Client: The target is phage gp6-like head-tail connector protein: MSVISLTIARHHLRDPDDDDEYLELLIEAAEGQAMDYLNRRFYADQEALELAVAVGDAGERPMVSNKQISAACLLILGHLYANREDVVIGTIATELPKGSAALLTPHRIGWGV

The starting minibinder is: SNPDELSEPTREIISILAGAAIQMIQQLIEAIKSGDKGETKESFEALIEFLEEAIESIKKLLN

Modelled complex:
């Protein structure tokens, strides 16, 4: 479940002419990169988190999104879109735009072990 | 559209960026309270770096 709506994404990217399917793929990639950096999953709300826990998909210490998570995903999305011709979709990259890493770091788990 | 009103998506994005900035400032305050020079410097540099990105985004939204 996405923490960034397509409407917000299009507005952030200044109404791109790419189709919905492509932008949804980039949104998923941005959220995936954020979750990889955190070493945990986040969910848009408590209901989504509880459902994921119930089916065994949540992993260790899942969290509900917050403003820092949403902001980080927006920044990552903007970076992916700006470099979209060179982006490898589905590749988990550890290097994030500096502002987004700073937003995510306080919520990280398992780092250093 | 009404040029004197912020659209709903614009208000949402600014709310997200402003809310994130508030959280980062609180983290900086906690670093200062801890007395750790490295943590304080890191928190301050992170805040500035984020604000530069946030300000640019907000400027585009407000024209």
């Amino acid at each position: 479940m996405s923490v960034i709506s397509l409407t917000i994404a299009r507005h952030h990217l200044r109404d791109p002419d790419d189709d919905d399917e492509y932008l949804e793929l980039l949104i998923e990639a941005a959220e995936g990169q954020a979750m990889d950096y955190l070493n945990r999953r986040f969910y848009a709300d408590q209901e989504a988190l509880e459902l994921a826990v119930a089916v065994g998909d949540a992993g260790e210490r899942p969290m509900v999104s917050n403003k820092q998570i949403s902001a980080a995903c927006l920044l990552i999305l903007g970076h992916l879109y700006a470099n979209r011709e060179d982006v490898v979709i589905g590749t988990i990259a550890t290097e994030l735009p500096k502002g987004s890493a700073a937003l995510l770091t306080p919520h990280r788990i398992g780092w250093g072990v | 559209s009404n040029p004197d009103e912020l659209s709903e998506p614009t208000r949402e994005i600014i709310s997200i960026l402003a809310g994130a900035a508030i959280q980062m400032i609180q983290q900086l305050i906690e670093a200062i309270k801890s007395g750790d020079k490295g943590e304080t410097k890191e928190s301050f540099e992170a805040l500035i770096e984020f604000l530069e990105e946030a300000i640019e985004s907000i400027k585009k939204l407000l024209n």

Consultant: Every structure and binding outcome here is computed, not measured.

Client: The first design makes L17→Y and Q23→E in binder helix 1. L17 only grazes target A71, while Q23 rests against target Q68 and hydrogen-bonds to its backbone. Is this a stronger binder, a weaker one, or unchanged?

Consultant: Stronger, by prediction, so it becomes the parent sequence. Y17 lies against target A71 and L75, E23 keeps the Q68 contacts and adds target N66, and binder E53 gains a hydrogen bond to the backbone of target G99. The larger ring probably covers the nonpolar patch better, though neither mutation is tested alone.

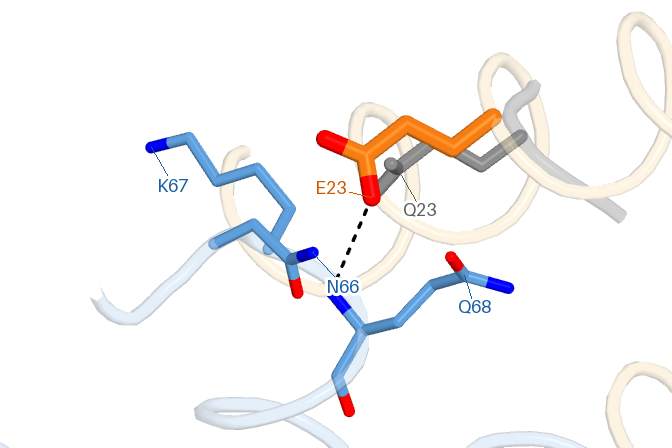
Q23→E beside target N66, K67 and Q68, with the old side chain gray, the new one orange and target residues blue. In every panel, a dashed line is a polar contact in that particular model; the text goes by what most predictions agree on, which may be fewer bonds.

Client: Next come T10→Y and I13→H in helix 1. T10 hydrogen-bonds to target H11, and I13 nestles against target I8, H11 and H12. Do they strengthen the binder's hold?

Consultant: No, predicted binding gets far weaker. The binder has no reliable placement, so its new contacts are unknown. Polar histidine may suit isoleucine's niche poorly, or tyrosine may be too bulky.

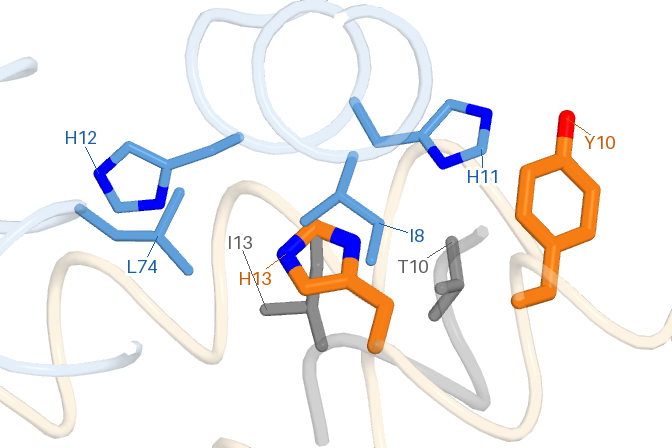
I13→H and T10→Y near target I8, H11, H12 and L74.

Client: Binder A20 sits against target K67 and Q68, while E49, in binder helix 2, skims target K98, G99 and A102. Tell me plainly whether A20→D with E49→Y helps or harms.

Consultant: It harms predicted binding severely, and no dependable complex emerges. I suspect a charged aspartate fits badly in alanine's small space, but E49→Y may share the blame.

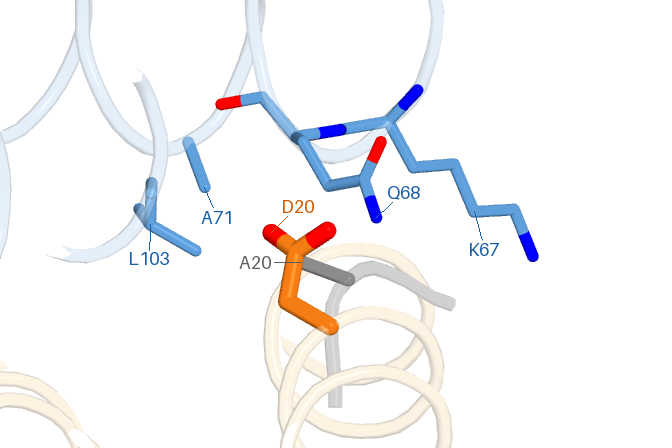
A20→D among target K67, Q68, A71 and L103.

Client: Another design pairs A20→V, at that same spot, with K60→H in helix 2, where K60 makes a backbone hydrogen bond with target R14. Does this improve binding, or is it a liability?

Consultant: It's a major liability in the prediction, leaving the binding arrangement uncertain. Even valine's modest branching may crowd position 20, although the histidine's effect can't be separated out.

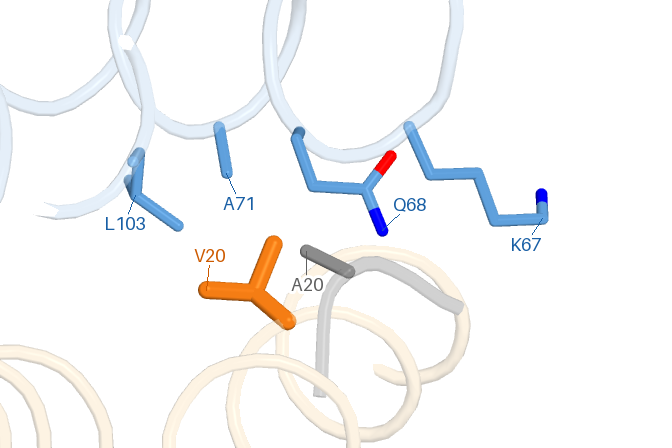
A20→V among target K67, Q68, A71 and L103.

Client: In binder helix 1, I16 rests on target S70, A71 and L74. Should I16→Y be avoided?

Consultant: Yes, computed binding drops sharply. Y16 still meets S70 and L74 but loses A71. Binder A20 and F50 also part from target K67 and A71 respectively, and binder E23 loses its hydrogen bond. New contacts from binder I13 to target L74 and binder S15 to target K67 don't compensate. The ring probably nudges the helices out of position.

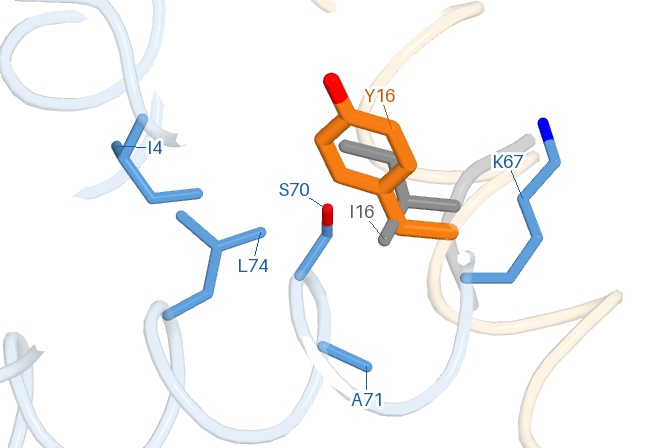
I16→Y beside target K67, S70, A71 and L74.

Client: Consider T10→D, plus E52→K and L61→I in helix 2. T10 hydrogen-bonds to target H11, L61 just brushes it, and E52 has no lasting target contact. Hypothetically, would the binder be worse or better?

Consultant: Better, as modelled, and this becomes the parent sequence. D10 keeps the H11 bond and adds a salt bridge to target R14, which I61 lightly touches. K52 stays off the interface. Binder P9 also reaches target T7, and binder Y17 now leans on target H12 and hydrogen-bonds to it. Pairing an acid with the arginine is a plausible explanation, though it isn't isolated.

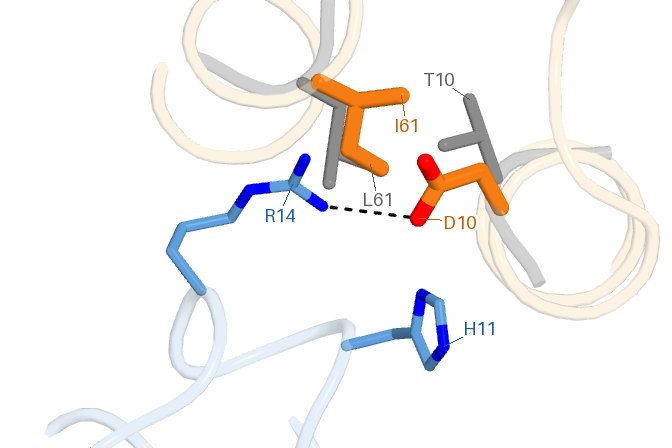
T10→D and L61→I near target H11 and R14.

Client: M24, in binder helix 1, lies against target A102 and L103. Sort M24→S into one of three bins: stronger binder, weaker binder, or no change.

Consultant: Stronger binder, by prediction, so S24 joins the parent sequence. It gives up those nonpolar contacts and hydrogen-bonds to target Q68. A small hydroxyl side chain seems to suit the neighboring glutamine, and shedding bulk may ease the fit.

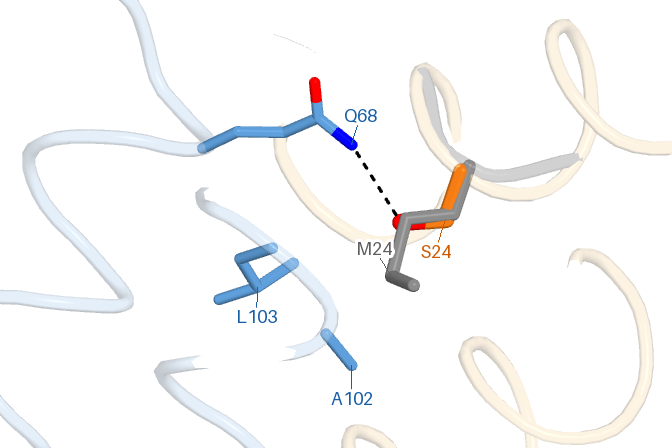
M24→S beside target Q68, A102 and L103.

Client: Now take I13→V, Q27→L and E49→L's aromatic counterpart, E49→Y. I13 contacts target I8, H11 and H12. Q27, in helix 1, hydrogen-bonds to target Q68 and touches target P106, and E49 rests on target K98. Do these tighten the hold?

Consultant: No, the expected hold is much weaker, with no trustworthy bound structure. Valine may underfill its niche, and leucine cannot make glutamine's hydrogen bond. E49→Y has now appeared in two poor designs, but never alone.

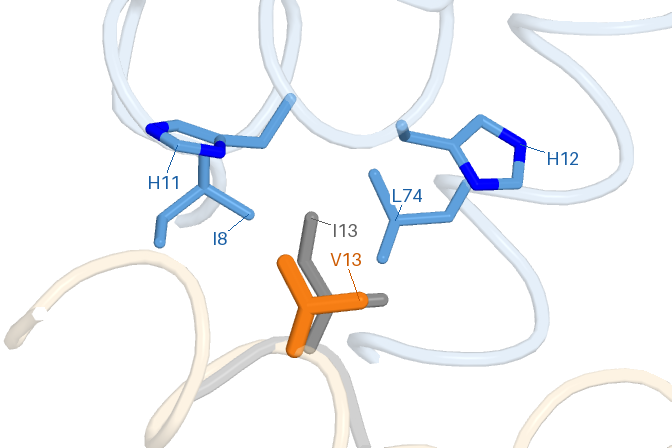
I13→V beside target I8, H11, H12 and L74.

Client: Q27→S and E49→L also replace the binder residues touching target Q68, P106 and K98. Plainly, do they help or harm?

Consultant: They harm predicted binding, though less drastically. L49 still meets K98, but S27 makes no stable contact. Serine is probably too short to reach glutamine's partners, although removing an acid near the lysine could also matter.

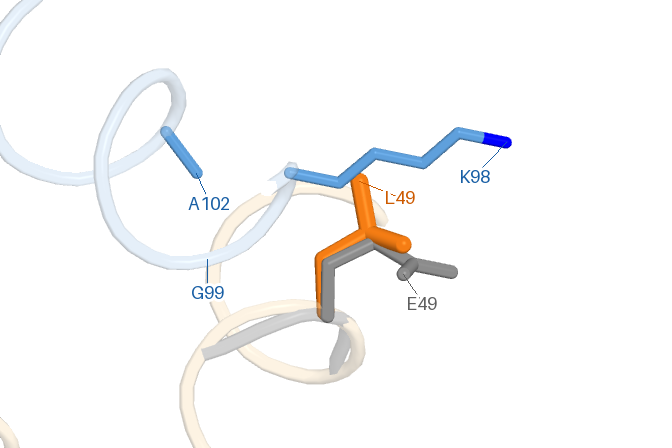
E49→L near target K98, G99 and A102.

Client: What about I13→S, S15→Y and A20→W, all in helix 1? I13 sits on target I8, H11 and H12, S15 grazes target K67, and A20 meets target K67 and Q68. Improvement or liability?

Consultant: A large predicted liability, and the binder can't be placed with confidence. Serine likely leaves a gap at position 13 while tryptophan overfills position 20, but the individual effects are unknown.

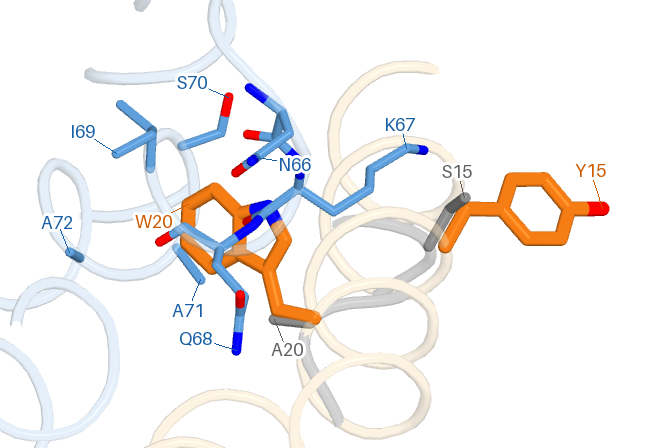
A20→W and S15→Y, with the variant overlaid on the earlier design's pose, near target K67, Q68 and A71.

Client: Binder D10 bonds with target H11 and R14, binder K60 lies against that arginine, and binder I61 skims it. Should the combination D10→Y, K60→N and I61→T be avoided?

Consultant: Yes, modelled binding falls steeply. Y10 merely rests on H11, and binder Y17 loses its close fit against target H12. N60 makes a backbone hydrogen bond with R14, and T61 bonds to the H12 backbone, apparently without making up the difference. Losing the salt bridge is a likely contributor.

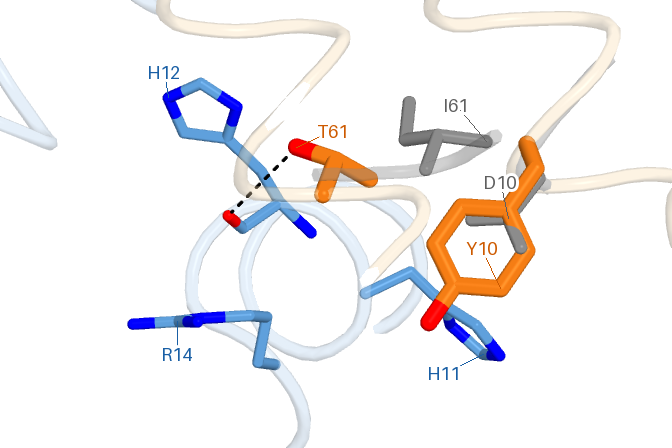
D10→Y and I61→T near target H11, H12 and R14.

Client: Back to binder I16, on target S70, A71 and L74. Would I16→F make binding worse or better?

Consultant: Far worse, by prediction. Like tyrosine, F16 keeps S70 and L74 but loses A71, and here binder D10's salt bridge to target R14 goes too. Both rings fare badly as single mutations, which points to their shape more than to tyrosine's hydroxyl.

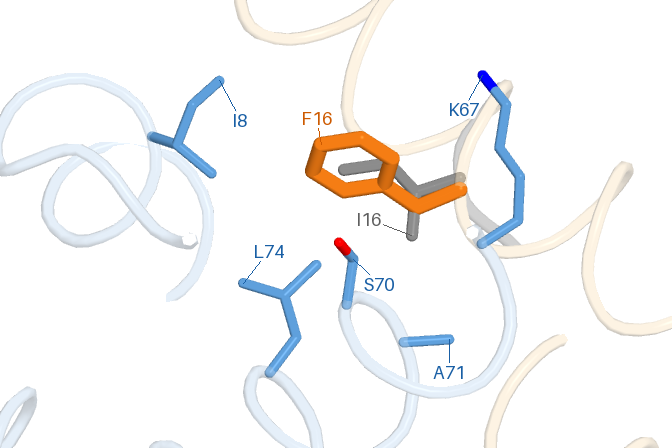
I16→F beside target I8, K67, S70, A71 and L74.

Client: Binder Y17 hydrogen-bonds to target H12 and spreads across it and target A71, L74 and L75. Where does Y17→R belong: stronger, weaker, or no change?

Consultant: Much weaker, as computed. R17 keeps the hydrogen bond but none of the packing. Binder D10's salt bridge disappears, binder E49 leaves target K98, and binder A46 shifts from target A102 to K98. This largely nonpolar patch seems to need more than a hydrogen bond from a flexible, charged chain.

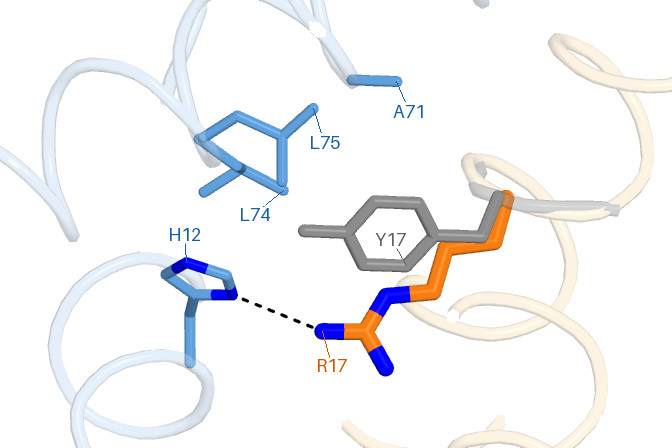
Y17→R among target H12, A71, L74 and L75.

Client: Binder E23 touches target Q68 and bonds to its backbone. E53, in binder helix 2, touches target L75 and bonds to the backbone of target G99. Do E23→Y and E53→F strengthen the hold?

Consultant: No, predicted binding weakens greatly. Y23 contacts target Q68 and P106, and F53 contacts target H12 and L75, but both hydrogen bonds vanish. On the binder, D10 also loses its salt bridge, Y17 leaves target L75, and A20 leaves target K67. The rings appear to disturb more than they add.

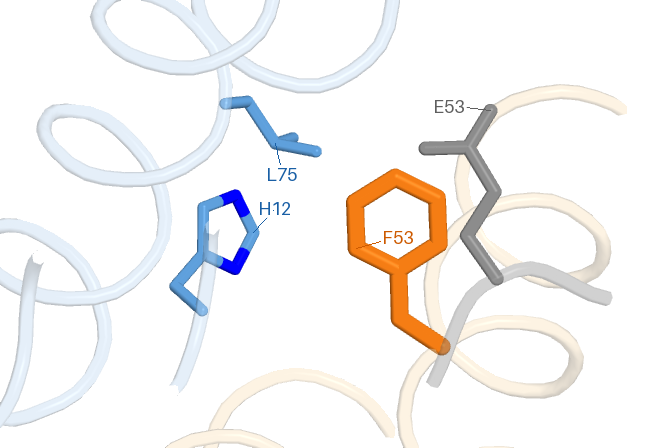
E53→F near target H12 and L75, with the old binder overlaid on the new pose.

Client: Y17→W changes the ring covering target H12, A71, L74 and L75, and E23→G removes the side chain bonded to target Q68. Does the pair help or harm?

Consultant: It harms expected binding badly. W17 covers the same residues without the H12 hydrogen bond, and G23 hardly reaches Q68. The binder also loses D10's salt bridge, A20's contact with target K67 and E53's bond to target G99. Those missing bonds probably matter, and glycine may loosen the helix.

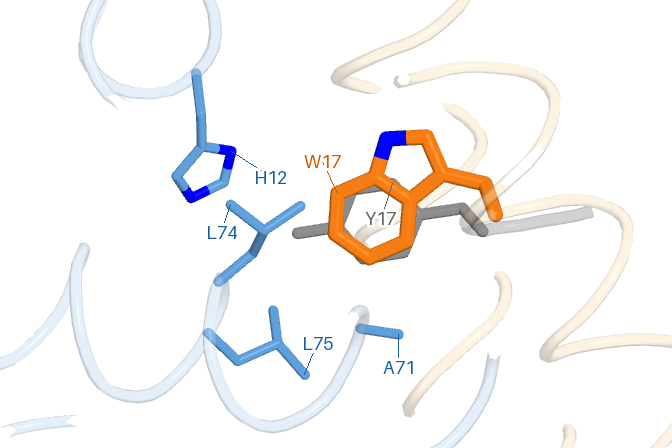
Y17→W among target H12, A71, L74 and L75.

Client: P9, early in binder helix 1, sits against target T7 and H11, and binder S24 hydrogen-bonds to target Q68. Do P9→M and S24→Y improve binding, or are they a liability?

Consultant: They're a serious predicted liability, with no settled pose to inspect. Tyrosine may be too large where serine outdoes methionine, though replacing the rigid proline could also contribute.

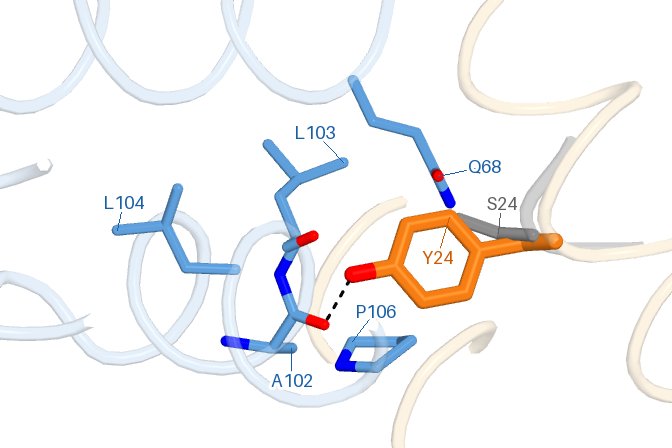
S24→Y near target Q68, A102, L103 and P106.

Client: Binder E23 bonds to the backbone of target Q68, binder F50 lies on target L75 and L103, and binder E53 engages target L75 and G99. Should E23→Q with F50→L and E53→L be avoided?

Consultant: Yes, computed binding drops a long way. Q23 touches target N66 and Q68 and bonds to the target backbone at K67 and Q68. However, L50 keeps only L103, L53 keeps L75 without the G99 bond, and binder A46 leaves target A102. That suggests the damage lies mainly in helix 2.

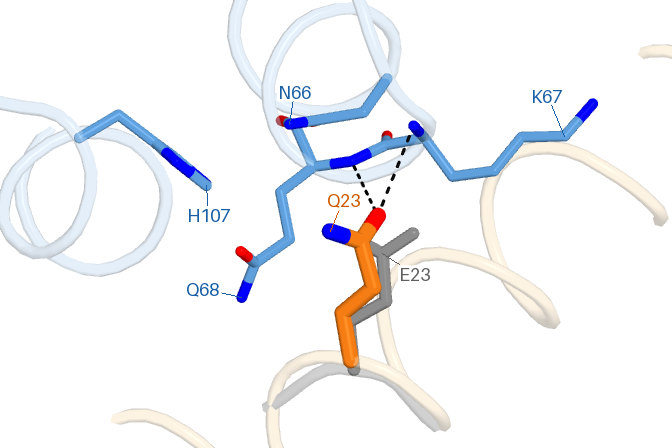
E23→Q near target N66, K67, Q68 and H107.

Client: Which design is best overall?

Consultant: The one carrying T10→D, L17→Y, Q23→E, M24→S, E52→K and L61→I. Its interface is confidently modelled, and it is predicted to bind far better than the start: SNPDELSEPDREIISIYAGAAIESIQQLIEAIKSGDKGETKESFEALIEFLKEAIESIKKILN

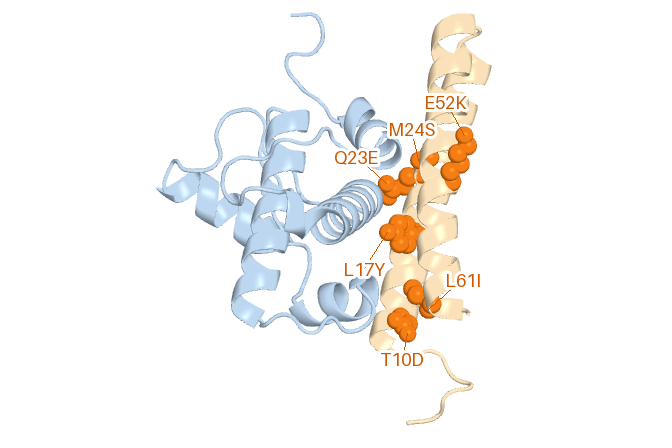
The final complex, with the target pale blue, the binder pale orange and side chains that differ from the start as orange spheres.

Client: So what does this target want from a binder?

Consultant: The predictions favor a closely fitted, mostly nonpolar center. That means isoleucine at binder position 16 against target A71 and L74, and tyrosine at 17 to cover target A71, L74 and L75 while bonding to target H12. They also favor a small polar serine at 24, facing target Q68. Single mutations support those three choices.

Combined mutations suggest keeping binder I13, a tiny A20, and F50 against target L75 and L103. Around that center, they favor an acid at binder position 10 for target R14, binder E23 and Q27 for hydrogen bonds to target Q68, and binder E53 for the backbone of target G99. The predictions argue against rings at 16 and arginine at 17 and, less certainly, against enlarging 20 or 24 or trading those polar bonds for hydrophobic bulk.